Biochemist: The target is a DUF1840 domain-containing protein from Thiotrichales, possibly just one domain of it.

Target: MLVKFTSKSAASVSMFEKDAVRLMKLMGHSGTIPSAVRDKDVAEKLATLESALQGDLTDLVDDSAQSEDDEPPIPIDRRAYPLIELLRTAAATKENVSWDYASGAF

Starting binder: SRERKKRIIRALIKGYQMYIQRYERAYGEVAAAGSDPEALASLALQIRLSEQAIAELEKMLAKLN

Computed backbone of the complex, before any changes:
Amino acid sequence: MLVKFTSKSAASVSMFEKDAVRLMKLMGHSGTIPSAVRDKDVAEKLATLESALQGDLTDLVDDSAQSEDDEPPIPIDRRAYPLIELLRTAAATKENVSWDYASGAF
Amino acid sequence: SRERKKRIIRALIKGYQMYIQRYERAYGEVAAAGSDPEALASLALQIRLSEQAIAELEKMLAKLN
Repeated sequence: MLVKFTSKSAASVSMFEKDAVRLMKLMGHSGTIPSAVRDKDVAEKLATLESALQGDLTDLVDDSAQSEDDEPPIPIDRRAYPLIELLRTAAATKENVSWDYASGAF
Repeated sequence: SRERKKRIIRALIKGYQMYIQRYERAYGEVAAAGSDPEALASLALQIRLSEQAIAELEKMLAKLN
């Protein structure tokens, strides 16, 4: 399932649902889909997301990074960059940000 | 250790390669279902970011050889 993030002026961002829910929770949102962040709150949510991603958790040489699950064991931080750019634009232009499941190509 | 670092880097490269395959599949499905140029552009960007991660990891791996 793909989730699509939108604002009035930024290019939309599509990502896998699992990544979207993780990023929504990192920015302090419940992870509910569909949902939104009001224009006045976007800057705070962006700051929260950026803080959560800056940690010392990106140790690429740590032996404990191996995982046996059905997901690749890669950090989330790079997958967040397009959403961060959308949030920066929306914060600068004072726009709401909303997201919903993307159904096919519609 | 040096060999442990190489093993971790190779695992990360493989993980990003698998992620690229997932995004390529999603890209094909969106394209086949009908035109959504913003969705296609966003999926292509996720592929490019993963390719950049691989390139950086390959550079790190080369420094350890």

Where does this two-helix minibinder sit?

Structural biologist: Across the target's strand around S14 and F16, its helix carrying R78, R79 and P82, and a proline-rich loop. The structures are computed, and every effect I describe comes from a model's rating of the interface, not from measurement.

Biochemist: The first trial is G15N, Y19H and Y23L. Is the predicted binder stronger or weaker?

Structural biologist: Stronger, so it becomes the template. In helix 1, N15 hydrogen-bonds to target R79, where glycine only grazed the loop. H19 keeps tyrosine's packing on target F16 and R79 but loses its hydrogen bonds and loop contacts. L23 still lies against target F16. The pose also shifts, so no single change earns the credit.

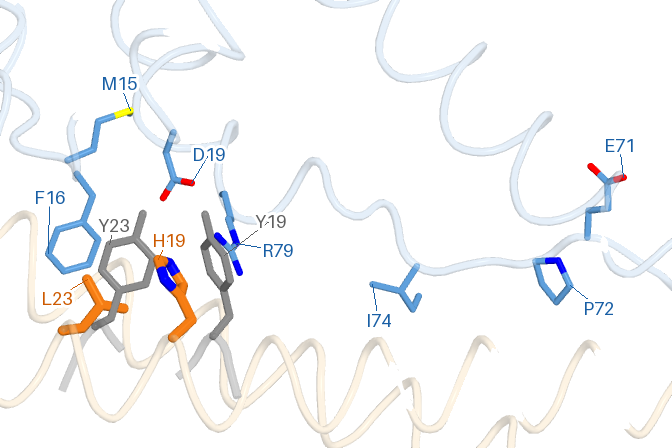
Y19H and Y23L near target F16, D19 and R79, with old side chains gray, new ones orange and target residues blue. Here and below, any dashes link polar atoms that lie close in one sampled model; the text counts only contacts that most of the models share.

Biochemist: Before I order A26E, S42M and Q46K, are they expected to hurt binding?

Structural biologist: Yes, badly, and the model cannot place the binder reliably. A26 lies against target F16, while S42 and Q46 in helix 2 hydrogen-bond to the backbone of target S14. Bulkier or charged replacements may not fit there.

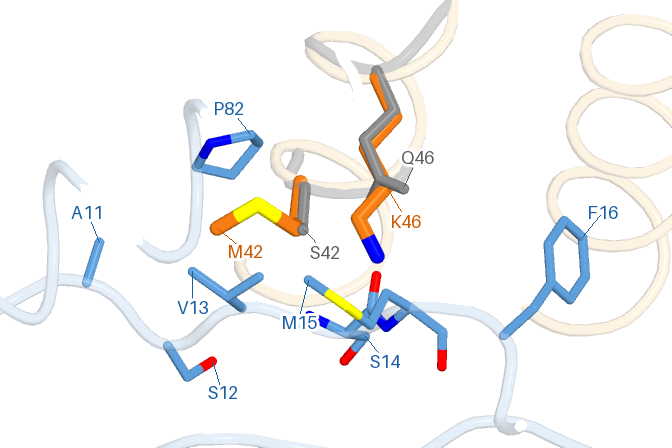
Q46K and S42M overlaid on the template's pose, near target S14, F16 and P82.

Biochemist: After R2K, K5V and A53S, does predicted binding go down?

Structural biologist: Yes, so the template stays. Position 2 has no steady contact either way, and V5 loses lysine's packing on target S64. S53 adds a hydrogen bond to target R78, but the pose shifts and the cause of the loss is unclear.

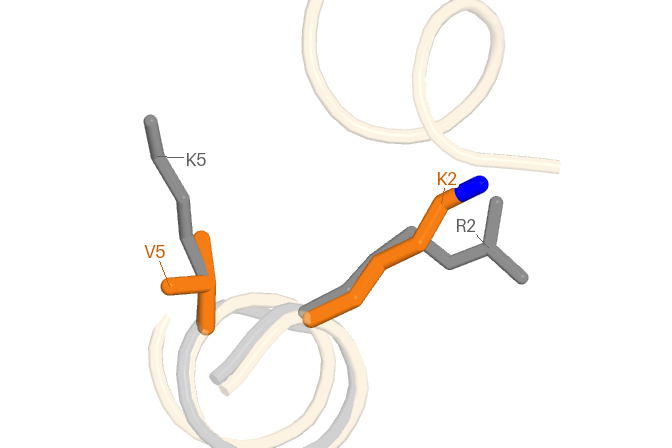
K5V and R2K, with the old binder overlaid on the new pose and no target residue close enough to draw.

Biochemist: Are H19Y, L23N and S42I a predicted gain or loss?

Structural biologist: A large loss, with no trustworthy pose. The starting design accommodates Y19, so I suspect the others more: N23 puts a polar amide against target F16, and I42 removes the hydroxyl beside target S14.

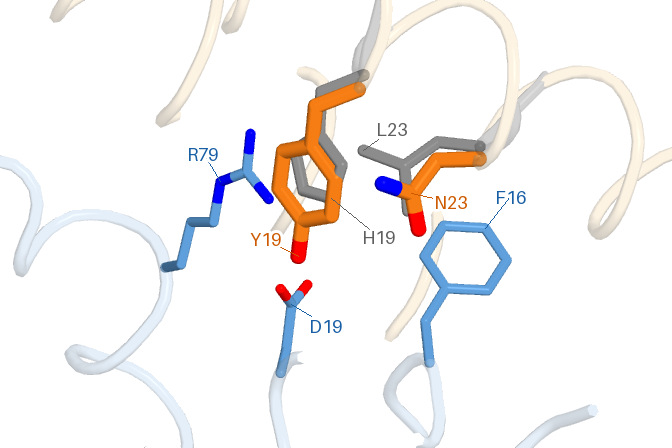
H19Y and L23N overlaid on the template's pose, near target F16, D19 and R79.

Biochemist: With E56D and M60W, would you expect a stronger or weaker binder?

Structural biologist: Comparable, and neither is kept. The shorter D56 preserves the salt bridge to target R78. W60 rests on target P72 and P75, where methionine only brushes the loop, but that extra contact brings no clear benefit.

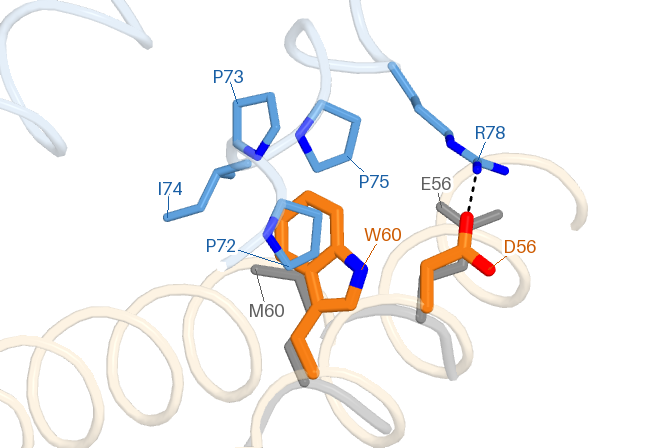
M60W and E56D near target P72, P75 and R78.

Biochemist: Do A33S, Q46L and Q52E improve or worsen predicted binding?

Structural biologist: They look neutral, so the template stands. Position 33 makes no steady contact, and E52 loses glutamine's hydrogen bond to target R78. L46 trades its bond to the target's S14 backbone for packing on M15, R79 and P82, suggesting that this position tolerates a hydrophobic side chain.

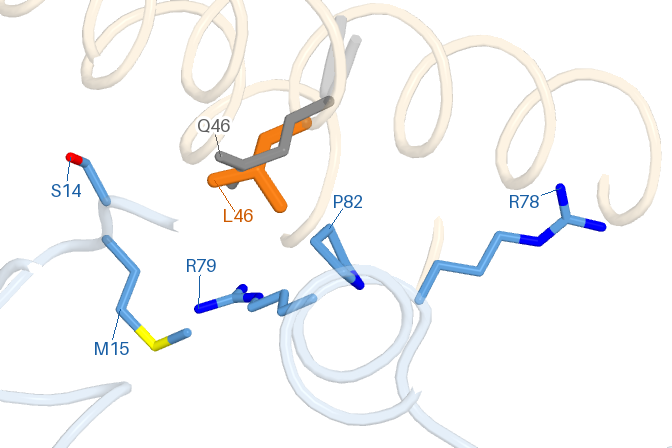
Q46L near target S14, M15, R79 and P82.

Biochemist: Is the R22L, E38R variant modelled as stronger or weaker than the template?

Structural biologist: Far weaker, with no dependable placement. R22 lies against target F16, and E38 hydrogen-bonds to target S12. Reversing the charge at 38, near target K4, could be unfavorable, as could shortening 22.

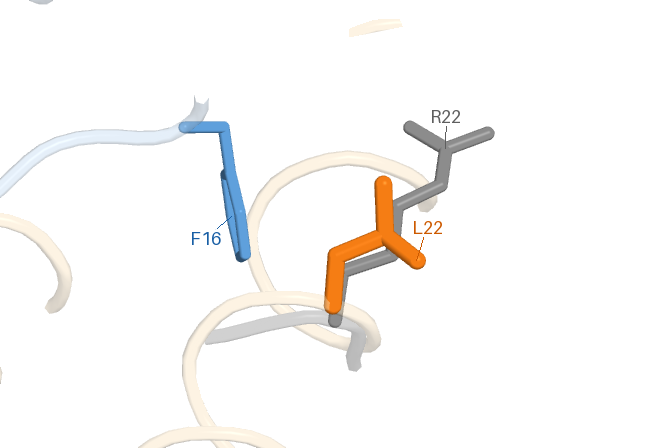
R22L overlaid on the template's pose, beside target F16.

Biochemist: Would R22E and S42A hurt binding in the prediction?

Structural biologist: Yes, severely, and the pose becomes uncertain. Glutamate may cover target F16 less well than arginine's long side chain. Alanine is small enough to fit at 42 but has no hydroxyl to offer the target's S14 backbone.

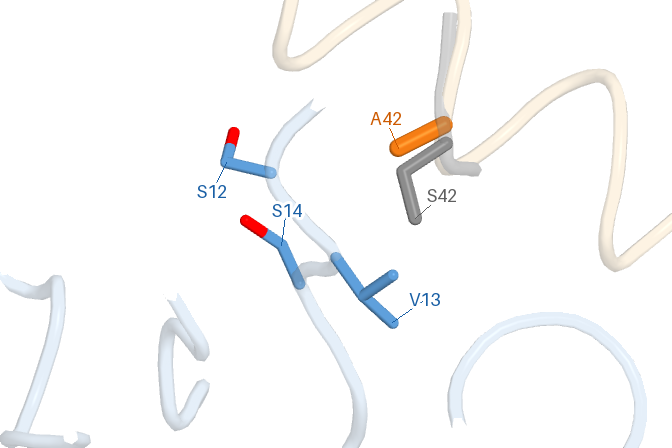
S42A overlaid on the template's pose, near target S12, V13 and S14.

Biochemist: Does computed binding fall after R4H, I8F and L49R?

Structural biologist: It falls sharply, leaving no credible pose. The changes remove R4's salt bridge to target D63, enlarge a residue that grazes target L60, and put a charge where L49 meets target Y81 and P82. Any of these could be responsible.

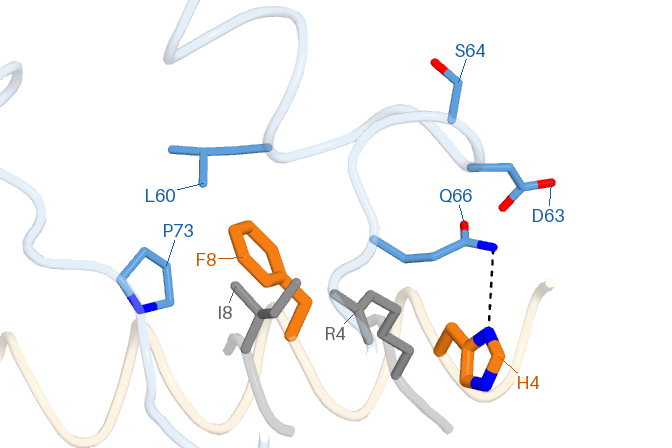
I8F and R4H near target L60, D63 and S64.

Biochemist: Do S42Y and L43I come out as a gain or a loss?

Structural biologist: A heavy predicted loss, without a reliable pose. S42 sits against target V13, where a tyrosine ring probably lacks room. Isoleucine's branching might also disturb the packing L43 makes on target L2.

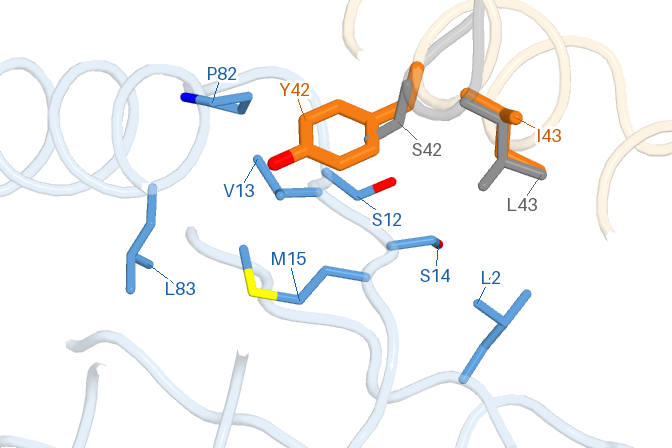
S42Y and L43I overlaid on the template's pose, near target L2, V13 and S14.

Biochemist: With R22Y and D36W, would you predict stronger or weaker binding?

Structural biologist: Much weaker, and the binder has no settled position. Tyrosine could in principle stack on target F16 in arginine's place, but tryptophan in the binder's loop cannot replace D36's salt bridge to target K4.

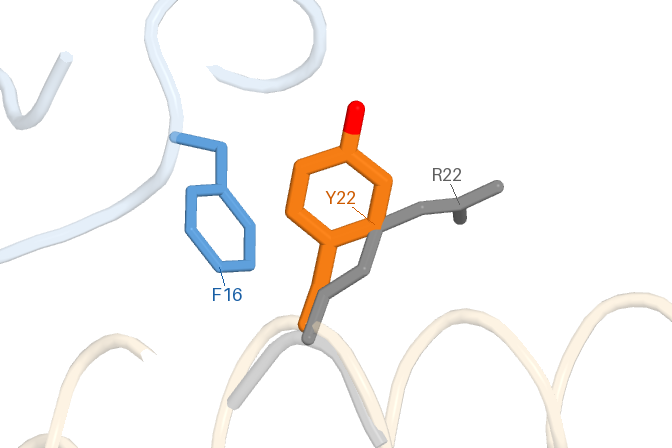
R22Y overlaid on the template's pose, beside target F16.

Biochemist: Do R4L, A26S and E56R improve or worsen modelled binding?

Structural biologist: They worsen it greatly. L4 loses the salt bridge to target D63, and R56 gives up the one to target R78, lying on target P72 instead. S26 still touches target F16. The pose shifts and D36 parts from target K4, so lost charge pairing is a plausible cause.

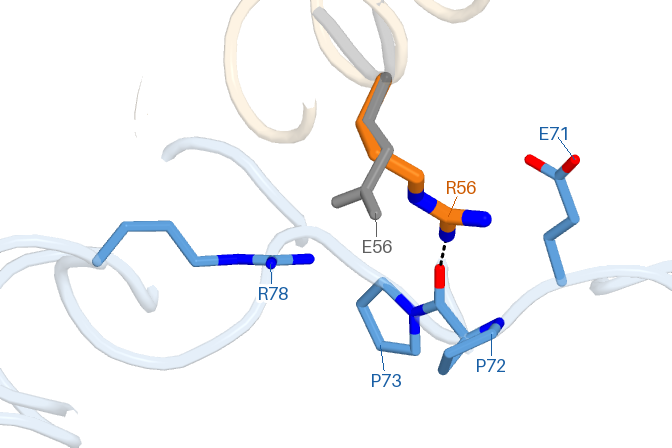
E56R near target P72 and R78, with the old binder overlaid on the new pose.

Biochemist: Is the N15D, S42I variant predicted to be stronger or weaker?

Structural biologist: Far weaker, with no convincing pose. Aspartate might be expected to suit target R79, asparagine's hydrogen-bond partner. That points toward I42, bulky and unable to bond to target S14, though neither change is tested alone.

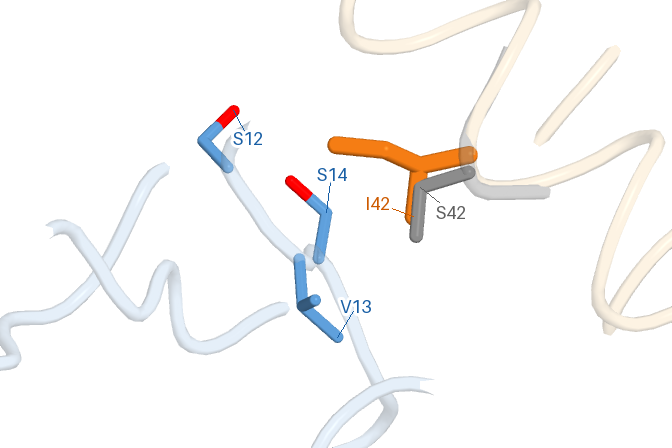
S42I overlaid on the template's pose, near target S12, V13 and S14.

Biochemist: Are L12A, Y16K and D36F expected to hurt binding?

Structural biologist: Yes, greatly, and the placement is unreliable. L12 only grazes target I76, but Y16 hydrogen-bonds to the backbone of target P75 and I76. Lysine there could be repelled by the target's nearby arginines, and F36 forfeits the salt bridge to target K4.

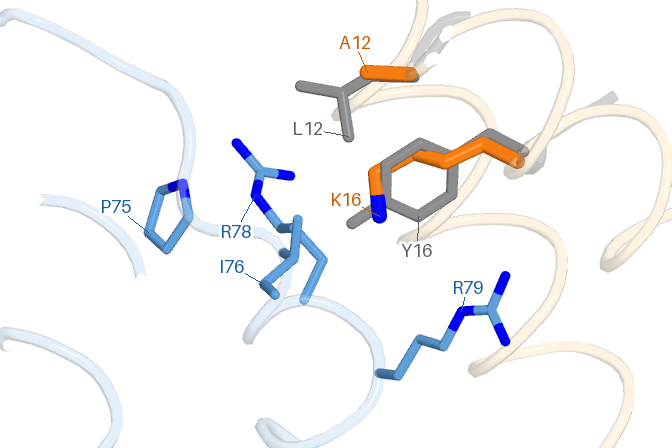
Y16K and L12A overlaid on the template's pose, near target P75, I76 and R78.

Biochemist: After K5I and A39N, does predicted binding drop?

Structural biologist: It does, so they are dropped. I5 packs on target P72 instead of S64, and N39 hydrogen-bonds to target S14, which alanine scarcely reaches. Other contacts appear too, so the contacts do not explain the loss.

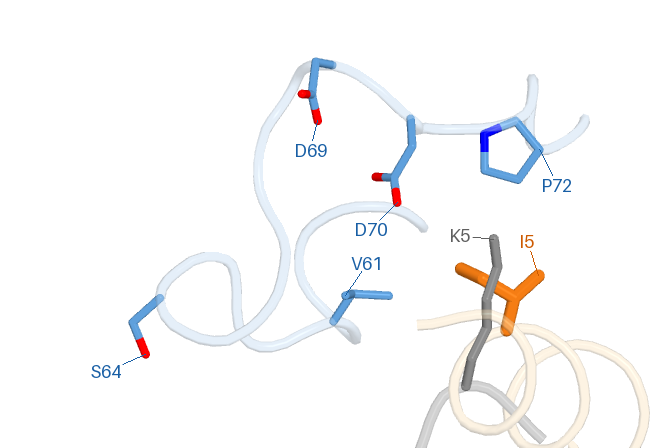
K5I near target V61, S64 and P72.

Biochemist: Are A39V and A53M a computed gain or loss?

Structural biologist: A gain, and this becomes the template. In helix 2, V39 packs against target S14, and M53 keeps alanine's contact with target R78 while reaching P75. The larger nonpolar side chains probably fill spare space. The pose shifts too: K5 meets target E71 and Y16 bonds to target D77, although R22 approaches the like-charged target R79.

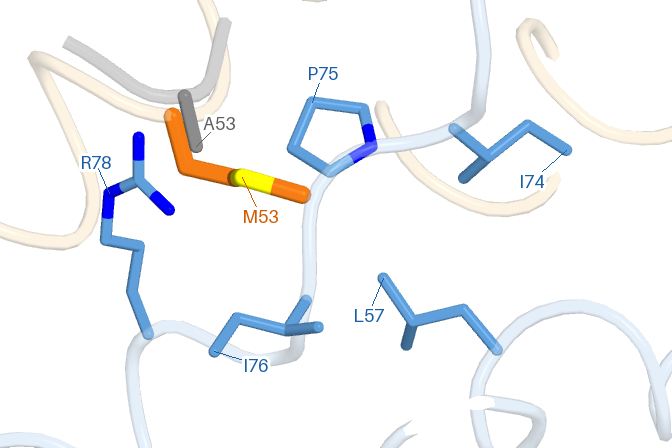
A53M near target I74, P75 and R78.

Biochemist: Do S35L and L57F improve or worsen predicted binding?

Structural biologist: They worsen it. F57 gains packing on target P75, but L35 in the loop loses serine's contact with target G104, and Y16 loses its bond to the target's R78 backbone. Those losses may outweigh the added packing.

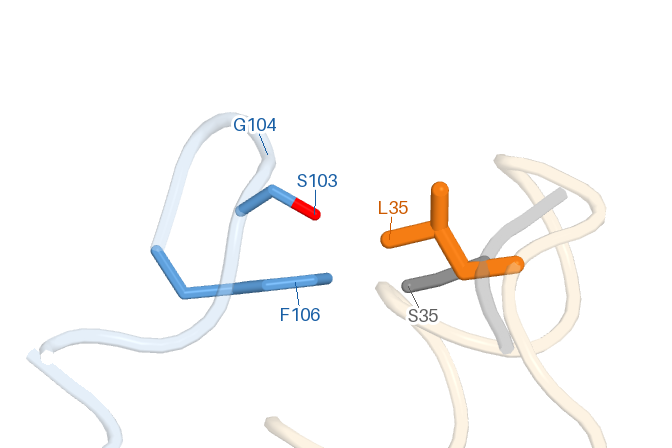
S35L near target S103, G104 and F106.

Biochemist: Which design is best overall?

Structural biologist: The one carrying G15N, Y19H, Y23L, A39V and A53M. It is predicted to bind far better than the start, with a confidently modelled interface.

Final binder: SRERKKRIIRALIKNYQMHIQRLERAYGEVAAAGSDPEVLASLALQIRLSEQMIAELEKMLAKLN

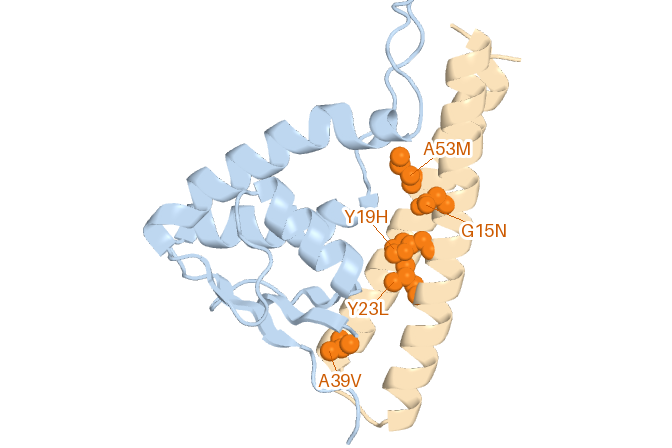
The final complex, with the target pale blue, the binder pale orange and side chains that differ from the start as orange spheres.

Biochemist: What does this target want from a binder?

Structural biologist: The predictions favor covering target F16 with H19, R22, L23 and a small residue at 26, while N15 and Y16 hydrogen-bond around target D77 to R79. They favor serine at 42 against the target's strand, nonpolar side chains at 39, 43, 49 and 53, and acids at 36 and 38 for target K4 and at 56 for target R78. Positions 46 and 60 appear more forgiving.

Avoid reversing those charges or replacing S42, R22 or D36, since every variant that does so fares far worse. Hydrophobic replacements for K5 also accompany losses. Because all changes come in groups, these preferences remain inferences.